# Mutating an antibody Fv against Spherulin-3A

Our target is Spherulin-3A from Physarum polycephalum: MSVCKGVSGNPAKGEVFLYKHVNFQGDSWKVTGNVYDFRSVSGLNDVVSSVKVGPNTKAFIFKDDRFNGNFIRLEESSQVTDLTTRNLNDAISSIIVATFESA

We start from this Fv, with each chain numbered sequentially: VH: EVQLVESGGGLVQPGGSLRLSCAASGFTFSKYAMNWVRQAPGKGLEWVGEIRSKANSYTTHYAESVKGRFTISRDDSKNSLYLQMNSLKTEDTAVYYCARNPWRNGYELLRLGSIDPWGQGTTVTVSS VL: DIVMTQTPLSLSVTPGQPASISCKSSQSLVNRFALILLNWVLQKPGQSPQRLIYEVSARASGVPDRFSGSGSGTDFTLKISRVEAEDVGVYYCMQGYGLPTFGQGTKLEIK

Structure prediction before any mutation:
């Protein structure tokens, strides 16, 4: 299962932390793989307001399910404290998580 | 440390066959797409083909110059990549490199084509 | 196949001077996720190729900051701000948008 509820600290390699409220507050989820439709995960659809991305990880968060619609590319170790600045607050429905190795 | 070590190169006559092996270590081999790239003497690099991970159904792709003659396979339990070369031609003479796509998860969806690291190469000579 | 064309094919540079290598693709390398799949690879004399730059401008681990990549769409450039003796070798651009293809290579030598 690529999504687990509840996080602490900062994401490790291959992990993306999603938070219900801005500034990494509220309910949270750890994502370790692609999620085609956030409606398949209890409580996740259209609620995410902030995000942390782990090292060696690139994330693509999409407005619509199945990797459609407007999206944001998030680089390794990046954070978004408030998705309203990106026009994606409470609108995210799918995510791609890509993990890479630095040789 | 990540290592890729090719073996099985040698001298073979035109029309013959040869099988190359690549032993991988230092990473979770089963999660990565793998490539073969070759370099003819005094020439540039030419991509030969790829095999994707189990998660991507072990799908293979080949350069037109080798399609139908070369077959890429892998054995994830042995951390090994293989290149079966049949109907060899003199123009197949080259150093053959085993190489990894450094991306796992999301590779196929995002089309993250890249190659890193490369092995040391094994030499194939196709000559009468 | 996507054709990658490098110029020049050979460079001879005085140590400490800059170098610039051009790479042009026969079609745009920008995919639908706004990723530009252009890489630079260096093969030093007697060695296997090694990744230098990926995604146009990102330096691979251990690559000095005197190496920089730039470009857009179909036109890409690798620059070395101050060439050192260890930089000799053949530089290839490589696209990862489709089935991988390489430029012809640019041989860099020290004068």
């Amino acid at each position: 299962m690529s999504v687990c509820k509840g996080v602490s600290g900062n994401p490790a390699k291959g992990e993306v932390f999603l938070y219900k409220h801005v500034n990494f507050q509220g309910d949270s989820w750890k994502v370790t793989g692609n999620v085609y439709d956030f409606r398949s995960v209890s409580g996740l659809n259209d609620v995410v307001s902030s995000v942390k991305v782990g090292p060696n990880t690139k994330a693509f968060i999409f407005k619509d399910d199945r990797f459609n619609g407007n999206f944001i590319r998030l680089e390794e170790s990046s954070q978004v404290t408030d998705l309203t600045t990106r026009n994606l607050n409470d609108a995210i429905s799918s995510i791609i998580v890509a993990t890479f190795e630095s040789a | 440390e990540v290592q890729l070590v090719e073996s099985g190169g040698g001298l073979v006559q035109p029309g013959g066959s040869l099988r190359l092996s690549c032993a991988a270590s230092g990473f979770t081999f089963s999660k990565y797409a793998m490539n073969w790239v070759r370099q003819a003497p005094g020439k540039g690099l030419e991509w030969v083909g790829e095999i994707r991970s189990k998660a991507n159904s072990y799908t293979t792709h080949y350069a037109e110059s080798v399609k139908g003659r070369f077959t890429i396979s892998r054995d994830d339990s042995k951390n090994s990549l293989y290149l079966q070369m049949n109907s060899l031609k003199t123009e197949d003479t080259a150093v053959y490199y085993c190489a990894r796509n450094p991306w796992r998860n999301g590779y196929e969806l995002l089309r993250l084509g890249s190659i890193d690291p490369w092995g040391q190469g094994t030499t194939v000579t196709v000559s009468s | 196949d996507i054709v990658m064309t490098q110029t020049p094919l050979s460079l001879s540079v005085t140590p400490g001077q800059p170098a610039s290598i051009s790479c042009k693709s026969s079609q745009s390398l920008v995919n639908r996720f706004a990723l530009i799949l252009l890489n630079w690879v260096l093969q030093k004399p007697g060695q296997s190729p090694q990744r230098l730059i990926y995604e146009v401008s990102a330096r691979a681990s251990g690559v000095p900051d005197r190496f920089s990549g730039s470009g857009s769409g179909t036109d890409f450039t690798l620059k070395i701000s101050r060439v050192e003796a260890e930089d000799v070798g053949v530089y290839y651009c490589m696209q990862g948008y489709g089935l991988p293809t390489f430029g012809q290579g640019t041989k860099l030598e020290i004068k």

Every structure and binding outcome here is a computational estimate, and none has been measured.

## 1. VL A34W

In the predictions, VL A34W appears to boost binding slightly. The alanine, in CDR-L1, only grazes the target's F71 and R73, whereas tryptophan packs against F71. That added contact may account for the small gain. This variant becomes the incumbent, the best design so far, which we build on and compare against.

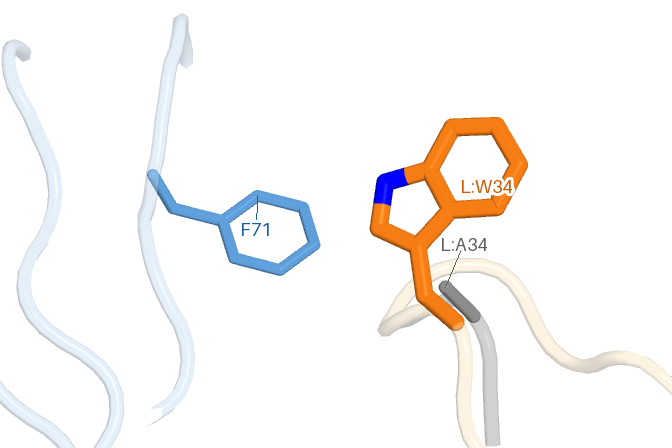
VL A34W beside target F71, with the old side chain gray, the new one orange and the target's residues blue. Throughout, dashed lines are the polar contacts of just the one model drawn; the description keeps to bonds found in a majority of the models.

## 2. VH D116Y

VH D116Y has essentially no effect on predicted binding. In CDR-H3, the aspartate hardly reaches the target's terminal A103, while tyrosine rests against it and hydrogen-bonds to its backbone. But VH L109 leaves target I96, perhaps offsetting the gain. We keep the incumbent.

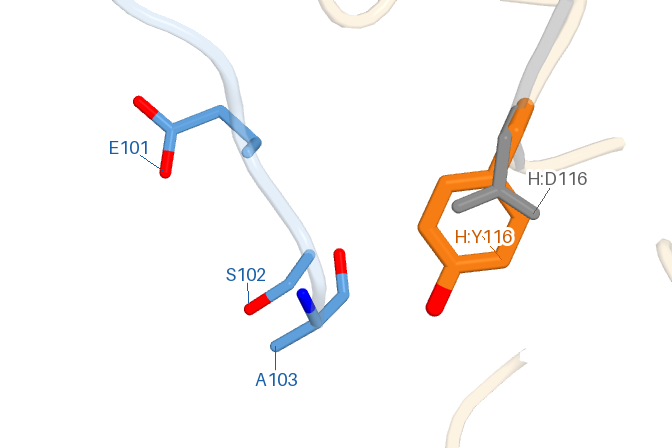
VH D116Y with target E101, S102 and A103.

## 3. VH W103Y

The VH W103Y change hurts modelled binding. This CDR-H3 tryptophan lies across the target's K58, A98, T99 and F100, and tyrosine holds only F100. Presumably a single ring cannot cover the surface that two fused rings do. The tryptophan stays.

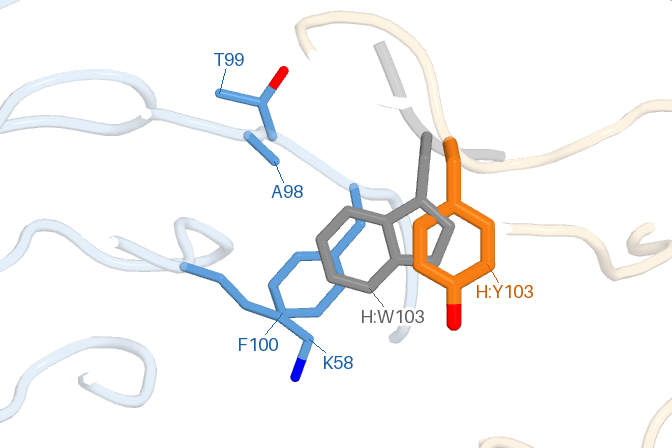
VH W103Y with target K58, A98, T99 and F100.

## 4. VL W34G

For the VL W34G variant, binding is expected to stay about the same. Glycine gives up the packing against target F71 and merely brushes R73. So we should be cautious about our first explanation, since that packing seems to be worth little. The incumbent stands.

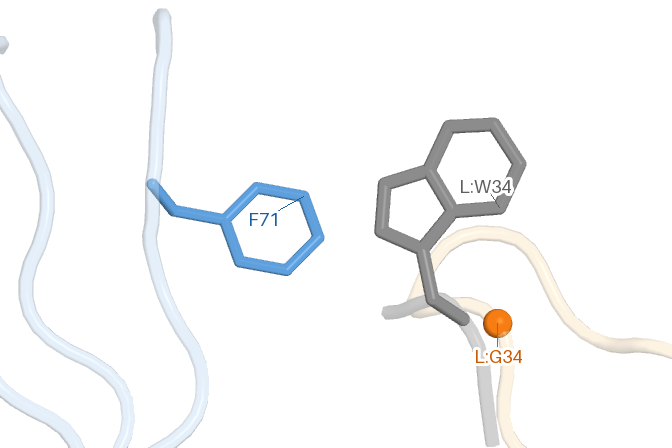
VL W34G beside target F71.

## 5. VH R104K + VL W34G

By the calculations, VH R104K + VL W34G appears to be neutral. In CDR-H3, lysine keeps the arginine's packing and backbone hydrogen bond with target T99, and avoids its close approach to the target's positively charged K13. Glycine again lets go of target F71. We take neither mutation forward.

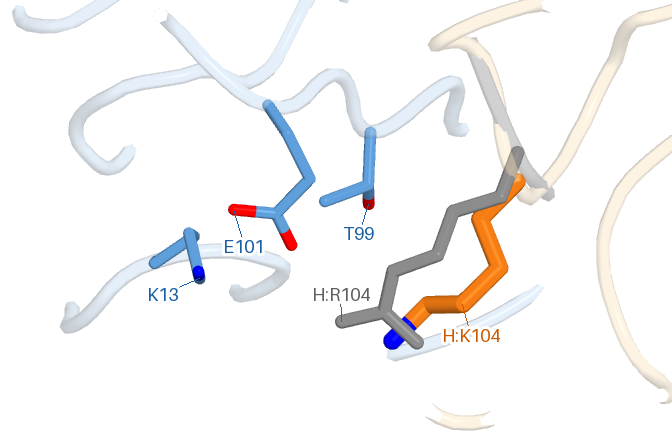
VH R104K with target K13, T99 and E101.

## 6. VH W103H + VL R32N

VH W103H + VL R32N greatly weakens predicted binding. In the incumbent, the tryptophan covers its broad patch and the CDR-L1 arginine hydrogen-bonds to the backbone of target F67. The variant cannot be placed reliably on the target, so we have no new contacts to inspect, and we cannot divide the blame. We drop both.

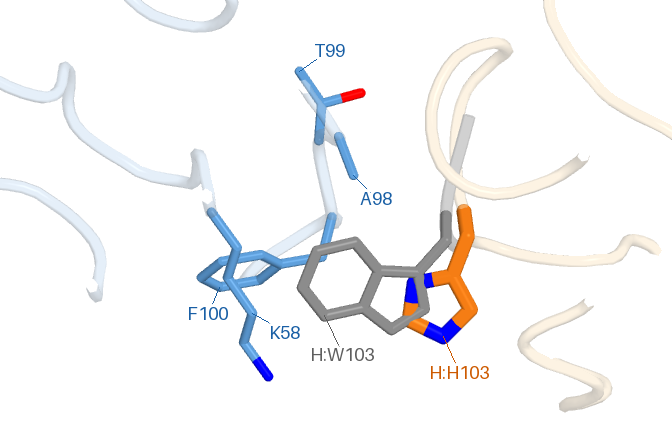
VH W103H with target K58, A98, T99 and F100.

## 7. VH W103Y + VH N105S

The VH W103Y + VH N105S change hurts computed binding. Serine hydrogen-bonds to target T99, which the CDR-H3 asparagine only skimmed, but tyrosine once more holds just target F100. Remember that this tyrosine is unfavorable on its own. The new hydrogen bonds apparently cannot make up for it, and the incumbent remains.

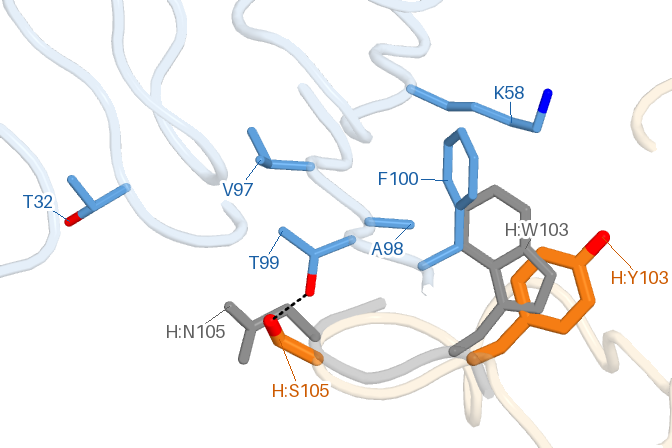
VH W103Y + VH N105S with target T32, K58, V97, A98, T99 and F100.

## 8. VH R104K

For VH R104K alone, predicted binding persists more or less unchanged. The contacts with target T99 survive and the like-charge approach to K13 disappears, though VL R32 loses its hydrogen bond to target F67. A bond between backbones needs no particular side chain, which may explain the tolerance. We stay with arginine.

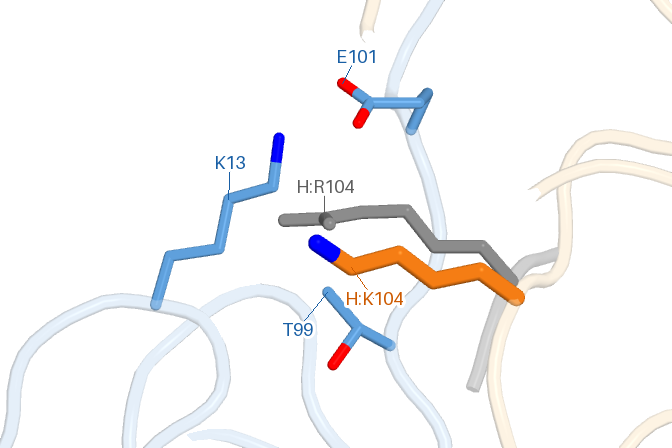
VH R104K with target K13, T99 and E101.

## 9. VH Y107P + VH L112F

In the modelling, VH Y107P + VH L112F appears to boost binding. Both sit in CDR-H3, where the tyrosine has no lasting target contact and the leucine only grazes target A98. Neither replacement touches the target consistently, and VH L109 and L110 actually lose packing, so the contacts do not explain the gain. Proline might stiffen the loop, but we cannot credit either mutation separately. The pair joins VL A34W in the new incumbent.

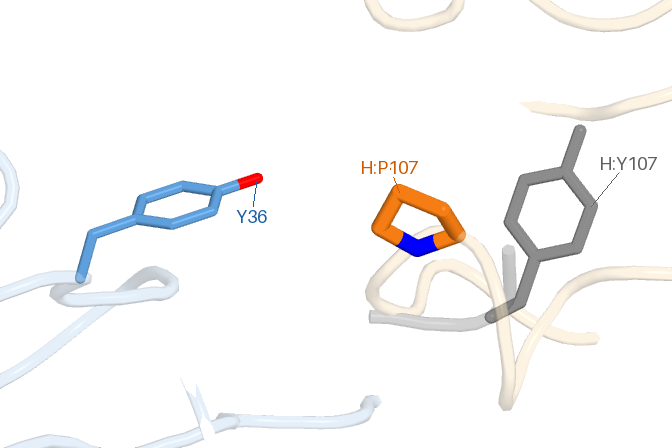
VH Y107P near target Y36, with the old binder laid onto the new pose.

## 10. VH N105F + VL Y54H

VH N105F + VL Y54H probably weakens binding, although this prediction is uncertain. Phenylalanine skims more of the target than asparagine does, without settling anywhere. In the VL framework, histidine trades the tyrosine's contact with target S102 for one with F100. Meanwhile CDR-L1 loses some packing against target F71 and R73, which might be the cost. We leave both behind.

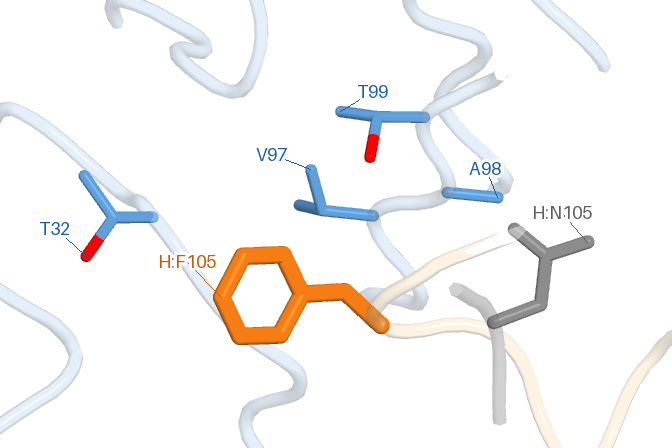
VH N105F with target T32, V97, A98 and T99.

## 11. VL A58K

The VL A58K change is neutral for modelled binding. The CDR-L2 alanine makes no stable contact. Lysine forms salt bridges with the target's E75 and E76, but also comes near the target's own K58, so attraction and repulsion may cancel. The incumbent is unchanged.

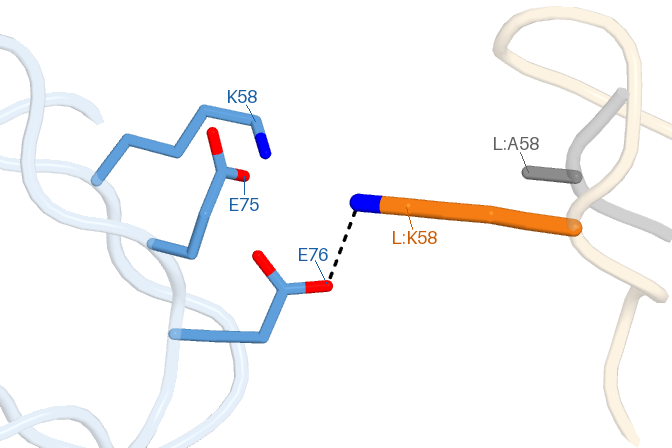
VL A58K with target K58, E75 and E76.

## 12. VH P102L + VH N105D

For the VH P102L + VH N105D variant, binding is expected to deteriorate. Leucine keeps the CDR-H3 proline's contacts with target E101 and adds F100, while aspartate loses the asparagine's faint contacts. Farther away, VL F33, R51 and S61 lose interactions with target F71, E101 and S102, respectively. The disturbance seems to spread, though we cannot say from which mutation. Neither is kept.

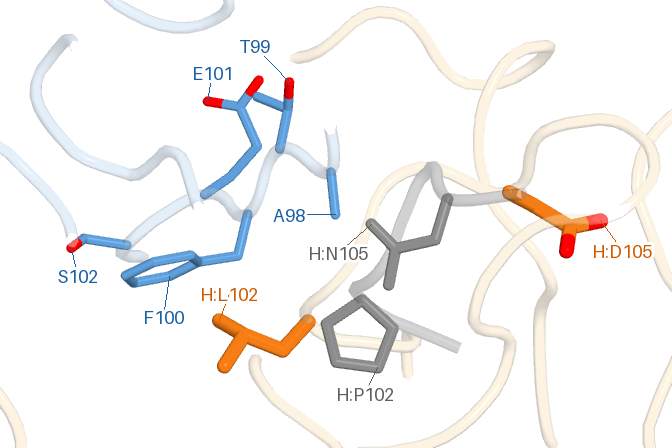
VH P102L + VH N105D with target A98, T99, F100, E101 and S102.

## 13. VL W34G

Computed on the current incumbent, VL W34G again appears to be neutral. Both VL 34 and VL F33 lose packing against target F71, but glycine retains the backbone hydrogen bond to target R73. The large side chain looks dispensable, although with nothing gained we leave it in place.

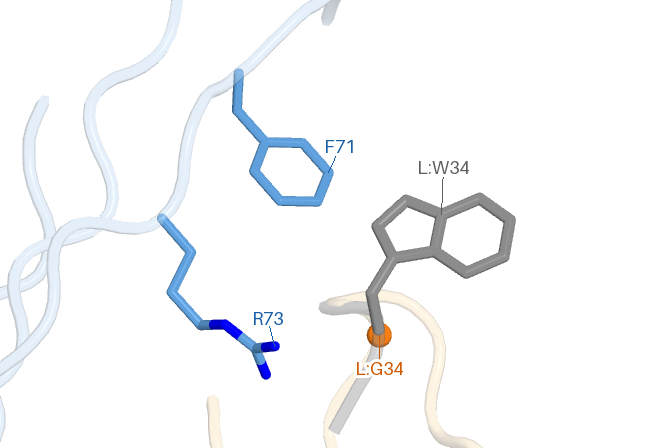
VL W34G with target F71 and R73.

## 14. VH G106V

VH G106V greatly improves predicted binding. Glycine grazes target N34 and valine only grazes A98, so direct contact hardly explains it. Now consider its CDR-H3 neighbors: VH N105 gains hydrogen bonds to target N34 and V97, and VH P107 settles against target F67. Valine restricts the backbone much more than glycine does, and may hold the loop in a shape that fits. This is our new incumbent.

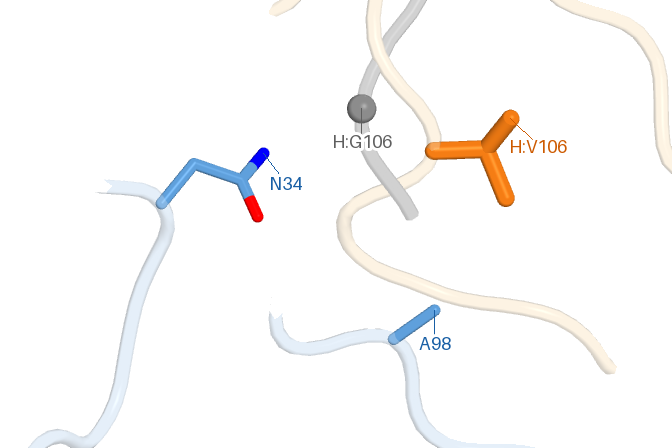
VH G106V with target N34 and A98.

## 15. VH W103S

The VH W103S change severely hurts computed binding. Serine keeps target F100 but abandons K58, A98 and T99, and VH N105 loses its hydrogen bond to target V97. New packing by VH L110 and F112 apparently cannot replace the tryptophan's broad face. We retain the tryptophan.

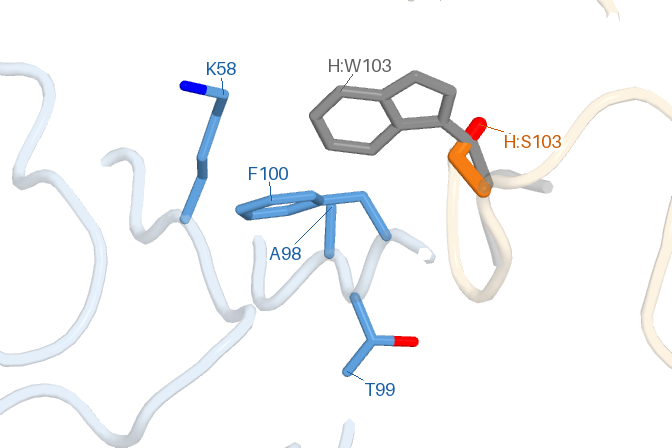
VH W103S with target K58, A98, T99 and F100.

## 16. VH R104S + VL E55D

For the VH R104S + VL E55D variant, binding is predicted to deteriorate. Serine preserves the arginine's hydrogen bonds to target T99. In CDR-L2, however, aspartate is one carbon shorter than glutamate and loses the salt bridge to target K58. That is a plausible cause, though neither mutation is tested alone. The incumbent holds.

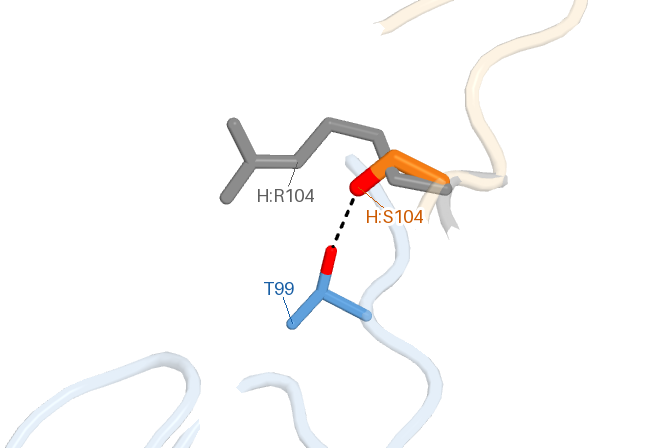
VH R104S beside target T99.

## What this target wants

Our best design carries VL A34W + VH G106V + VH Y107P + VH L112F and is predicted to bind far better than the start.

Here is its sequence: VH: EVQLVESGGGLVQPGGSLRLSCAASGFTFSKYAMNWVRQAPGKGLEWVGEIRSKANSYTTHYAESVKGRFTISRDDSKNSLYLQMNSLKTEDTAVYYCARNPWRNVPELLRFGSIDPWGQGTTVTVSS VL: DIVMTQTPLSLSVTPGQPASISCKSSQSLVNRFWLILLNWVLQKPGQSPQRLIYEVSARASGVPDRFSGSGSGTDFTLKISRVEAEDVGVYYCMQGYGLPTFGQGTKLEIK

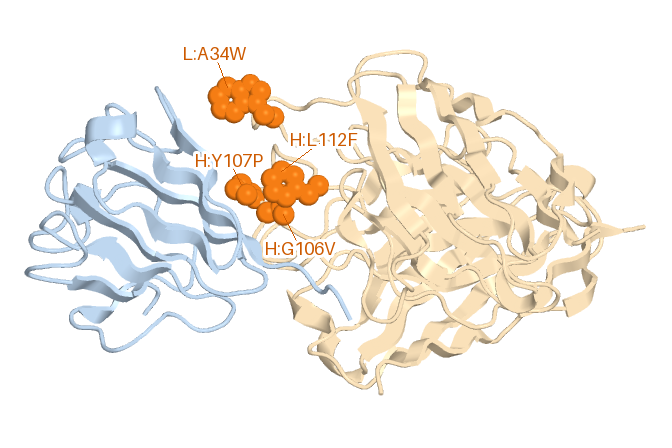
The whole final complex, with the target pale blue, the binder pale orange and the side chains that differ from the start as orange spheres.

So what do the predictions favor? Above all, they favor tryptophan at VH 103, spanning target K58, A98, T99 and F100. On either side, VH P102 and R104 pair their backbones with target E101 and T99, and lysine serves about as well at VH 104. Further along CDR-H3, they prefer valine to glycine at VH 106, and proline at VH 107 together with phenylalanine at VH 112, possibly for the shape these give the loop. In the final model, that proline meets target F67 and I96, and the phenylalanine meets target F60.

From the other chain, VL F33 sets an aromatic ring against target F60, F62 and F71, although no variant tests it. Glutamate at VL 55 has the reach for a salt bridge with target K58, while bulk at VL 34 matters slightly at most.

The predictions argue against shrinking VH W103 and, more tentatively, against shortening VL E55 or replacing VH N105, both of which we see changed only in pairs. Nor do they reward every added contact, as VH D116Y and VL A58K show. They favor keeping the central tryptophan and fitting the rest of CDR-H3 to the target around it.